The target was a STAS/SEC14 domain-containing protein from Mesonia.

Target sequence: MKHQLYFGNFYFFDNFIVAEMHKGVFFDWKKATIVIELAEAFYGENSIPHYISNRKNKYFVNPADWTNFFQLGYKIKSYIVIHKTKSSLFNFKFEKMFFKGKTLQFYNLHNAVTWINSFELQE

Starting nanobody, numbered sequentially along the chain: EVQLVESGGGLVQPGGSLTLSCAASGFTFSDYAMAWYRQAPGKKRELVAYILRRGRARYMKSVKGRFTISRDNAKNSVYLQMNSLRAEDTAVYYCAAWSTLGDDEYWGQGTLVTVSS

Predicted complex (target, then binder):
Amino acid sequence: MKHQLYFGNFYFFDNFIVAEMHKGVFFDWKKATIVIELAEAFYGENSIPHYISNRKNKYFVNPADWTNFFQLGYKIKSYIVIHKTKSSLFNFKFEKMFFKGKTLQFYNLHNAVTWINSFELQE
Amino acid sequence: EVQLVESGGGLVQPGGSLTLSCAASGFTFSDYAMAWYRQAPGKKRELVAYILRRGRARYMKSVKGRFTISRDNAKNSVYLQMNSLRAEDTAVYYCAAWSTLGDDEYWGQGTLVTVSS
Repeated sequence: MKHQLYFGNFYFFDNFIVAEMHKGVFFDWKKATIVIELAEAFYGENSIPHYISNRKNKYFVNPADWTNFFQLGYKIKSYIVIHKTKSSLFNFKFEKMFFKGKTLQFYNLHNAVTWINSFELQE
Repeated sequence: EVQLVESGGGLVQPGGSLTLSCAASGFTFSDYAMAWYRQAPGKKRELVAYILRRGRARYMKSVKGRFTISRDNAKNSVYLQMNSLRAEDTAVYYCAAWSTLGDDEYWGQGTLVTVSS
């Protein structure tokens, strides 16, 4: 299922979300609540997906927002970043400092989905 | 033109209860998520609780189980029921709103809650 939001495109699959932000977006807590609402409607409150940030465009995040996410009781199975260049990883390094859980990086979406499928078979 | 007006603040003893209200005007209330934030003296403004358009509510750990957020779309209002109040709940409480369609968020002017013997 695809959702076109004013700040990006979000694709919902059985076990994971693919997020593609528009160029120059600042992805803050307000925008995150919109995505969380959609995820809860799609997966239900007790289902925990993987989250893939497919960084086709440069955008910005507030890494400290992960603290609010966890304090509100939200969870994701893994936080996965797909990047085209090493410069696109800078914010991800900061996010890792606040994220409590599994983080991964890949150069393409296919490899991320392959990893998710293997992970889910072992669960 | 958009207004969020908080009310219900005041002085209350520890262990007491208080209900805050926020009346909204100037926008289609049912299209907005609503939240309460608070700011204690010398502290950064922090999220307390929020409630989605469809009435689903979430709480920060510090208030979960003690506070209840609710909304009445017919009255264009959001409420915060605060029970078992503690001295650390002393703050100015702010109502906030945002939508899925826009980039702006709206804020009220705040209402002071003081928890003290």

All structures and effects on binding described here were computed rather than measured.

## Trial 1: E105Q

Consider E105Q, which neutralized a CDR3 glutamate lying against the target's Lys30. Predicted binding was far worse than for the starting design, and the nanobody could no longer be placed reliably. Glutamine is nearly the same size as glutamate, so the negative charge beside the lysine was probably what mattered.

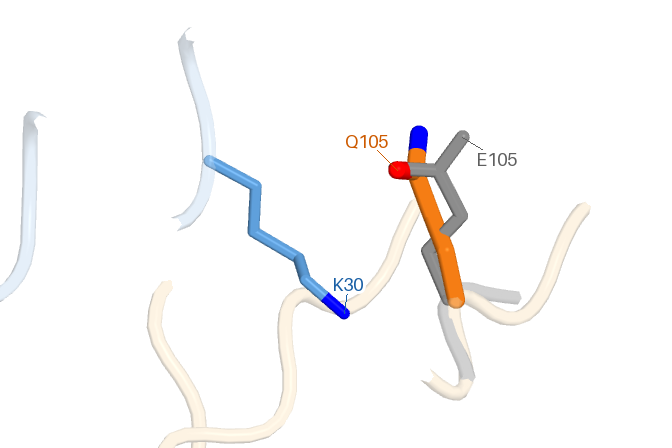
E105Q beside target Lys30, with the old side chain in gray, the new one in orange and the target in blue. Here and below, any dashes link polar atoms that lie close in one sampled model; the text counts only contacts that most of the models share.

## Trial 2: Y50R

Y50R replaced a CDR2 tyrosine that nestled against target Trp29, Thr33, Leu72 and Tyr74 and hydrogen-bonded to Tyr74. Engineered into the current lead, it greatly loosened predicted binding. No dependable binding mode emerged, presumably because a flexible, charged arginine was a poor substitute for a ring on this largely hydrophobic patch.

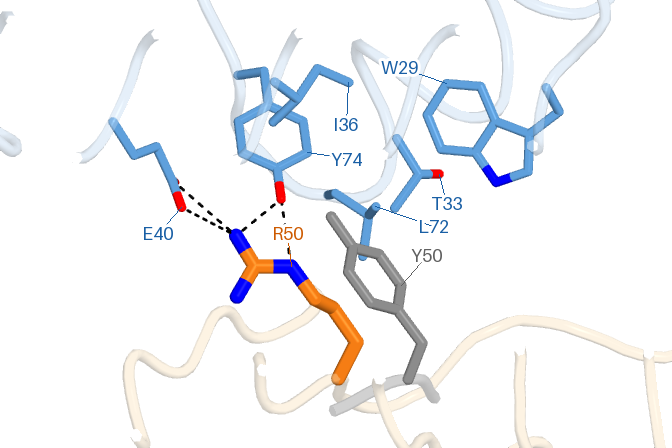
Y50R with target Trp29, Thr33, Ile36, Glu40, Leu72 and Tyr74.

## Trial 3: Y59E

Y59E put an acid in place of a CDR2 tyrosine that only grazed target Gln71 and Leu72. The prediction was essentially unchanged binding, and the change was not kept. Glutamate stayed just as peripheral, which may explain the tolerance, although the binder's neighboring Arg58 settled against target Leu72.

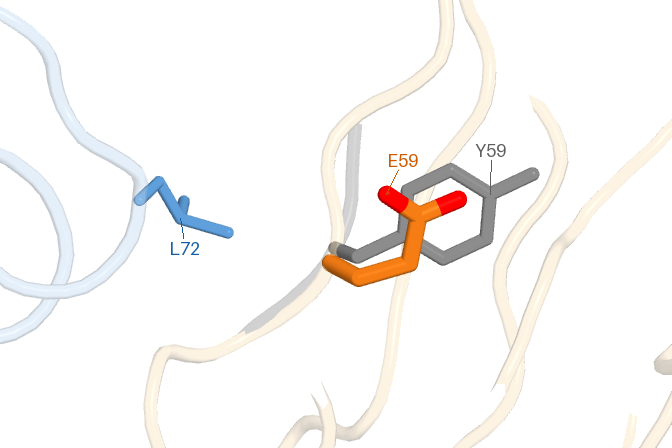
Y59E near target Leu72.

## Trial 4: A33I

Consider A33I, which enlarged a CDR1 alanine that had no consistent contact with the target. It improved predicted binding, and this variant became the current lead. Isoleucine reached the target's helical Thr33 and Ile34, probably covering surface that a methyl group could not. The binder's Arg53 also engaged target Glu37 more fully, and its Trp98 gained a hydrogen bond to the backbone of target Lys30, while its Arg58 lost one to target Tyr74.

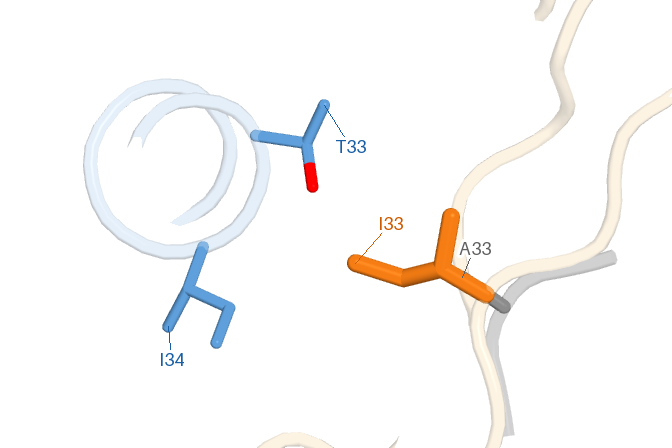
A33I with target Thr33 and Ile34.

## Trial 5: T100I

T100I made a CDR3 threonine resting on target Ile34 larger and more hydrophobic. Built into the current lead, it loosened predicted binding. Isoleucine still met Ile34, while the binder's Arg58 traded a hydrogen bond to the backbone of target Leu72 for one to Tyr74. These contacts did not clearly explain the loss.

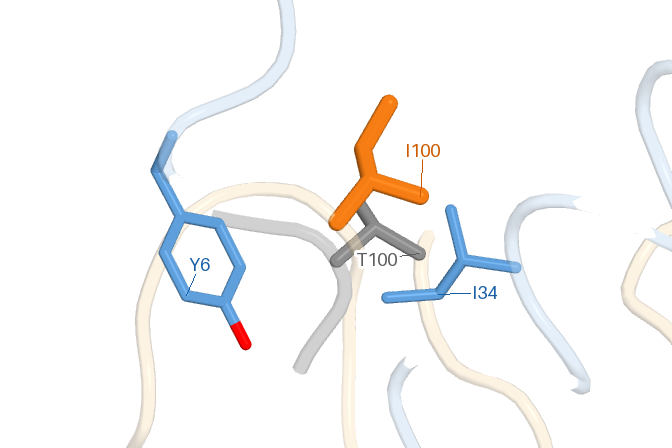
T100I with target Tyr6 and Ile34.

## Trial 6: G102S

G102S added a side chain to a CDR3 glycine whose backbone hydrogen-bonded to Tyr6, in a target loop. Computed binding was about the same, so glycine stayed. The bond survived, as one might expect of an interaction made by the main chain.

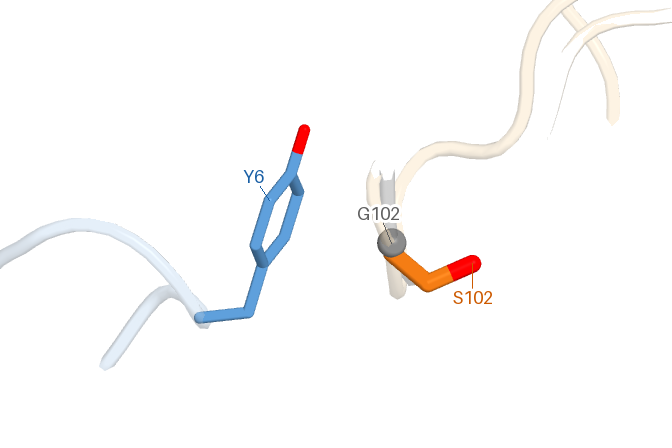
G102S beside target Tyr6.

## Trial 7: R56S

Take R56S, which shortened a CDR2 arginine that lay against target Glu40 and Glu45 and formed salt bridges with both. It left predicted binding about where it was and was not adopted here. Serine hydrogen-bonded to both glutamates, perhaps making up for the lost ion pairs. The binder's Trp98 lost its bond to the backbone of target Lys30.

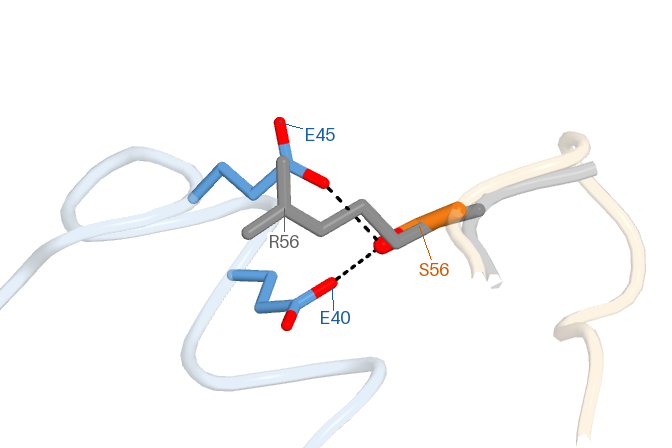
R56S with target Glu40 and Glu45.

## Trial 8: L101R

L101R placed a charge in CDR3, where leucine had only brushed target Tyr6. Introduced into the current lead, it preserved modelled binding and was not retained. Arginine made equally slight contact, suggesting that this side chain contributed little to the interface.

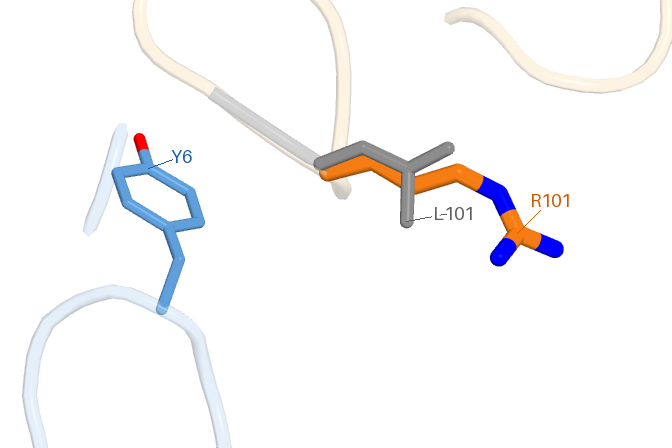
L101R near target Tyr6.

## Trial 9: R54K

R54K exchanged one basic residue for another in CDR2, where the current lead's arginine skimmed target Glu37 and Ala41. The prediction showed no real difference, and arginine stayed. Lysine only just reached Glu37, and the binder's Arg58 lost its hydrogen bond to the backbone of target Leu72. A conservative change at such a marginal contact was probably easy to absorb.

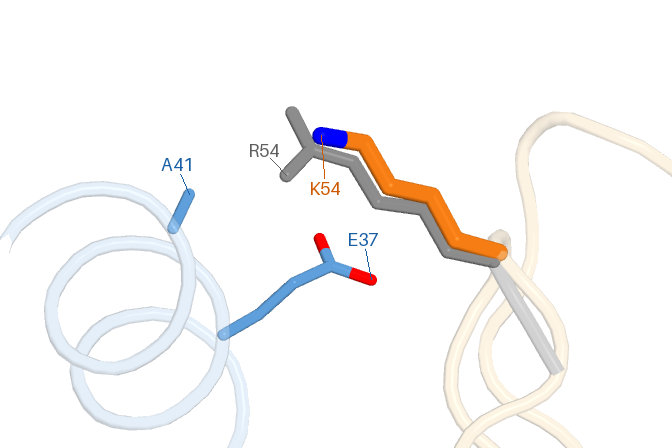
R54K with target Glu37 and Ala41.

## Trial 10: W98P

Consider W98P, which removed a CDR3 tryptophan that pressed against target Lys30 and Thr33, hydrogen-bonding to the Lys30 backbone and to Thr33. Predicted binding became far worse, with no trustworthy placement of the nanobody. Proline lacks the indole's broad surface and hydrogen-bond donor, and it may also have distorted the loop.

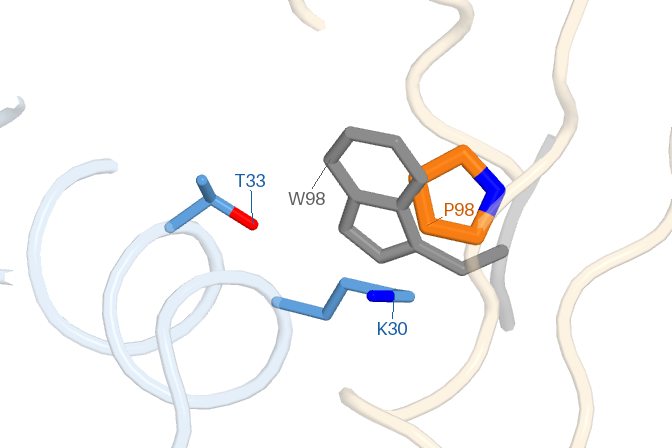
W98P laid onto the earlier design's pose, with target Lys30 and Thr33.

## Trial 11: L101W/E105Y

L101W/E105Y brought two aromatics into CDR3. In the current lead, Leu101 grazed target Tyr6, while Glu105 lay against target Lys30 and formed a salt bridge with it. Engineered in together, the changes loosened predicted binding.

The tryptophan remained marginal, the tyrosine met Lys30 without a salt bridge, and the binder's Ile33 lost contact with target Ile34. Loss of the negative charge would fit the result for E105Q, but neither change was tested alone.

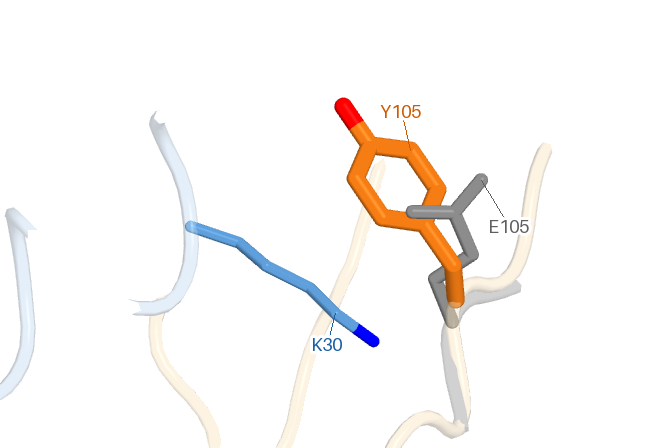
E105Y beside target Lys30.

## Trial 12: R56S/G102N

R56S/G102N again removed the CDR2 arginine paired with target Glu40 and Glu45, and also replaced the CDR3 glycine whose backbone bonded to target Tyr6. The prediction was improved binding, and both changes entered the current lead.

Serine hydrogen-bonded to both glutamates, and asparagine kept the backbone bond. The binder's Leu47 lost contact with target Trp29, and its Trp98 lost the bond to the backbone of target Lys30. Since R56S alone had been neutral, the gain may have come from asparagine or from the combination; the contacts did not reveal why.

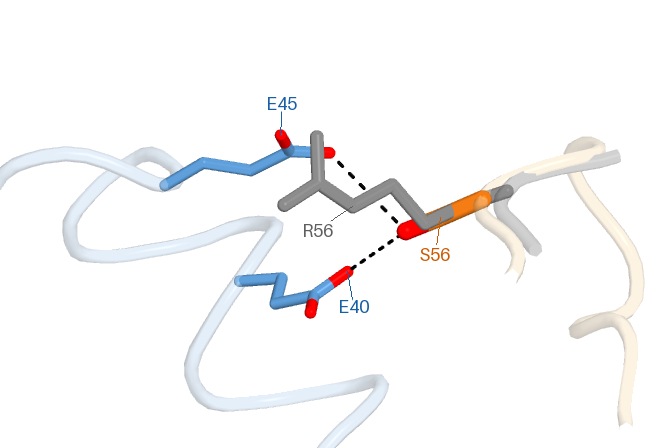
R56S with target Glu40 and Glu45.

## Trial 13: W98I/E105R

Now take W98I/E105R, both in CDR3. It replaced the tryptophan lying on target Lys30 and Thr33 and reversed the charge of the glutamate paired with Lys30. Predicted binding was far worse.

Isoleucine still touched Lys30 but lost both the packing and the hydrogen bond with Thr33, and arginine scarcely reached Lys30. Among other shifts, the backbones of the binder's Asn102 and Asp103 bonded to that lysine, evidently without compensating. Lost aromatic surface and charge repulsion were both plausible causes, though their shares could not be separated.

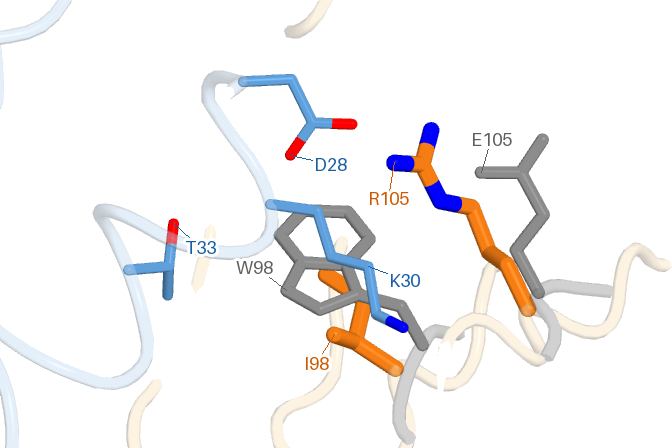
W98I/E105R with target Asp28, Lys30 and Thr33.

## Trial 14: L52N

L52N put a polar amide in place of a CDR2 leucine resting on target Glu37. Built into the current lead, it tightened predicted binding and was carried forward.

Asparagine still lay against Glu37. The binder's Leu47 regained target Trp29 and its Trp98 recovered the bond to the backbone of target Lys30, while its Ser56 lost the bond to target Glu45. An amide probably suited this acidic stretch of helix better than a hydrocarbon, although it made no evident hydrogen bond to the target itself.

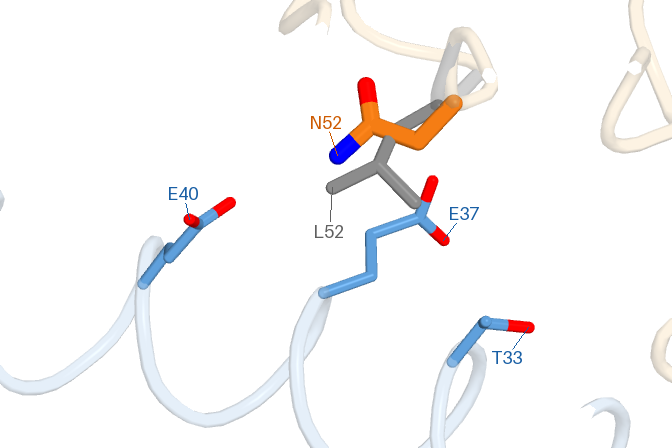
L52N with target Thr33, Glu37 and Glu40.

## Trial 15: R58G

R58G stripped away a CDR2 side chain that formed a salt bridge with target Glu40, hydrogen-bonded to the backbone of target Leu72, and leaned on Leu72 and Tyr74. The prediction was roughly unchanged binding, and arginine was retained. Glycine hardly reached Leu72 and Tyr74, but the binder's Asn52 picked up a hydrogen bond to target Glu40, which may have offset part of the loss.

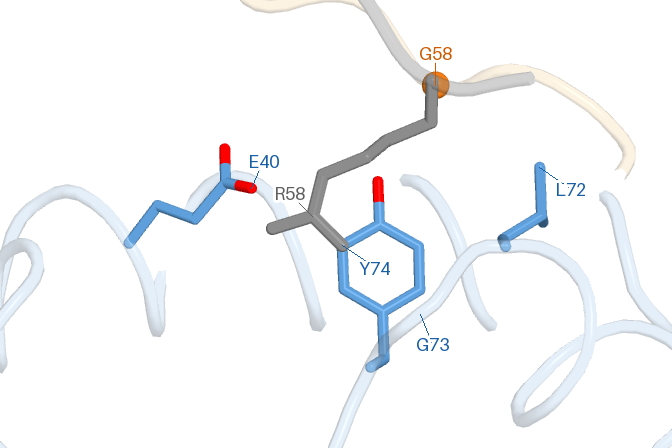
R58G with target Glu40, Leu72, Gly73 and Tyr74.

## Trial 16: R58E

Consider R58E, which reversed the charge of the same arginine contacting target Glu40, Leu72 and Tyr74. It worsened predicted binding and was dropped. The new carboxylate sat close to Glu40, and in the binder's framework Met60 came off target Gln71 and Leu72, and Lys61 off Gln71. Because glycine had been tolerated, repulsion was a likelier cause than the missing arginine.

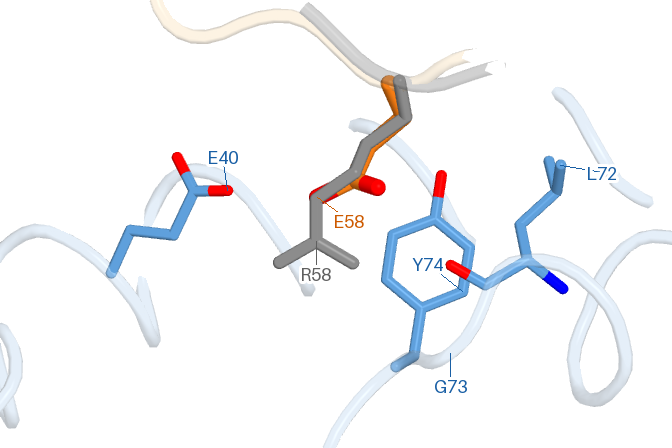
R58E with target Glu40, Leu72, Gly73 and Tyr74.

## The resulting design

The best design overall carried A33I/L52N/R56S/G102N and was predicted to bind far better than the starting nanobody.

Final sequence: EVQLVESGGGLVQPGGSLTLSCAASGFTFSDYIMAWYRQAPGKKRELVAYINRRGSARYMKSVKGRFTISRDNAKNSVYLQMNSLRAEDTAVYYCAAWSTLNDDEYWGQGTLVTVSS

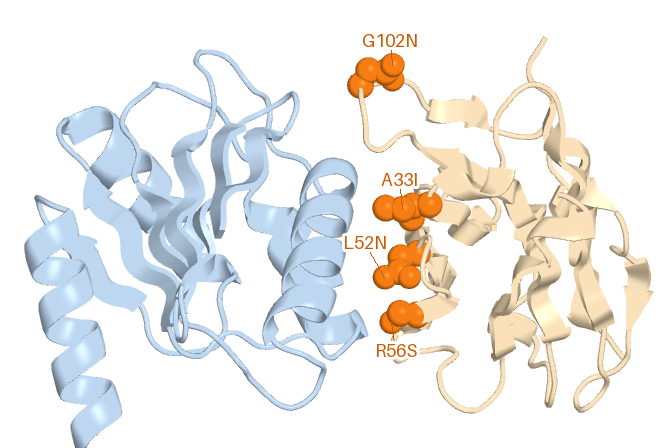
The whole final complex, with the target in pale blue, the binder in pale orange and the side chains that differ from the start as orange spheres.

Against this target, the predictions favored an interface carried by two binder aromatics and an acid: Tyr50 on the patch formed by target Trp29, Thr33, Leu72 and Tyr74, Trp98 across target Lys30 and Thr33, and Glu105 paired with target Lys30. Around these, they favored a hydrophobic isoleucine at binder position 33 to reach target Thr33 and Ile34, a polar asparagine at 52 beside target Glu37, and serine at 56 together with asparagine at 102.

Binder positions 54, 59 and 101 tolerated the single changes tried, and the arginines at 56 and 58 could each be given up despite their salt bridges. The predictions argued against losing either aromatic anchor, neutralizing or reversing the binder's Glu105, replacing its Thr100 with isoleucine, and placing an acid at position 58 next to target Glu40.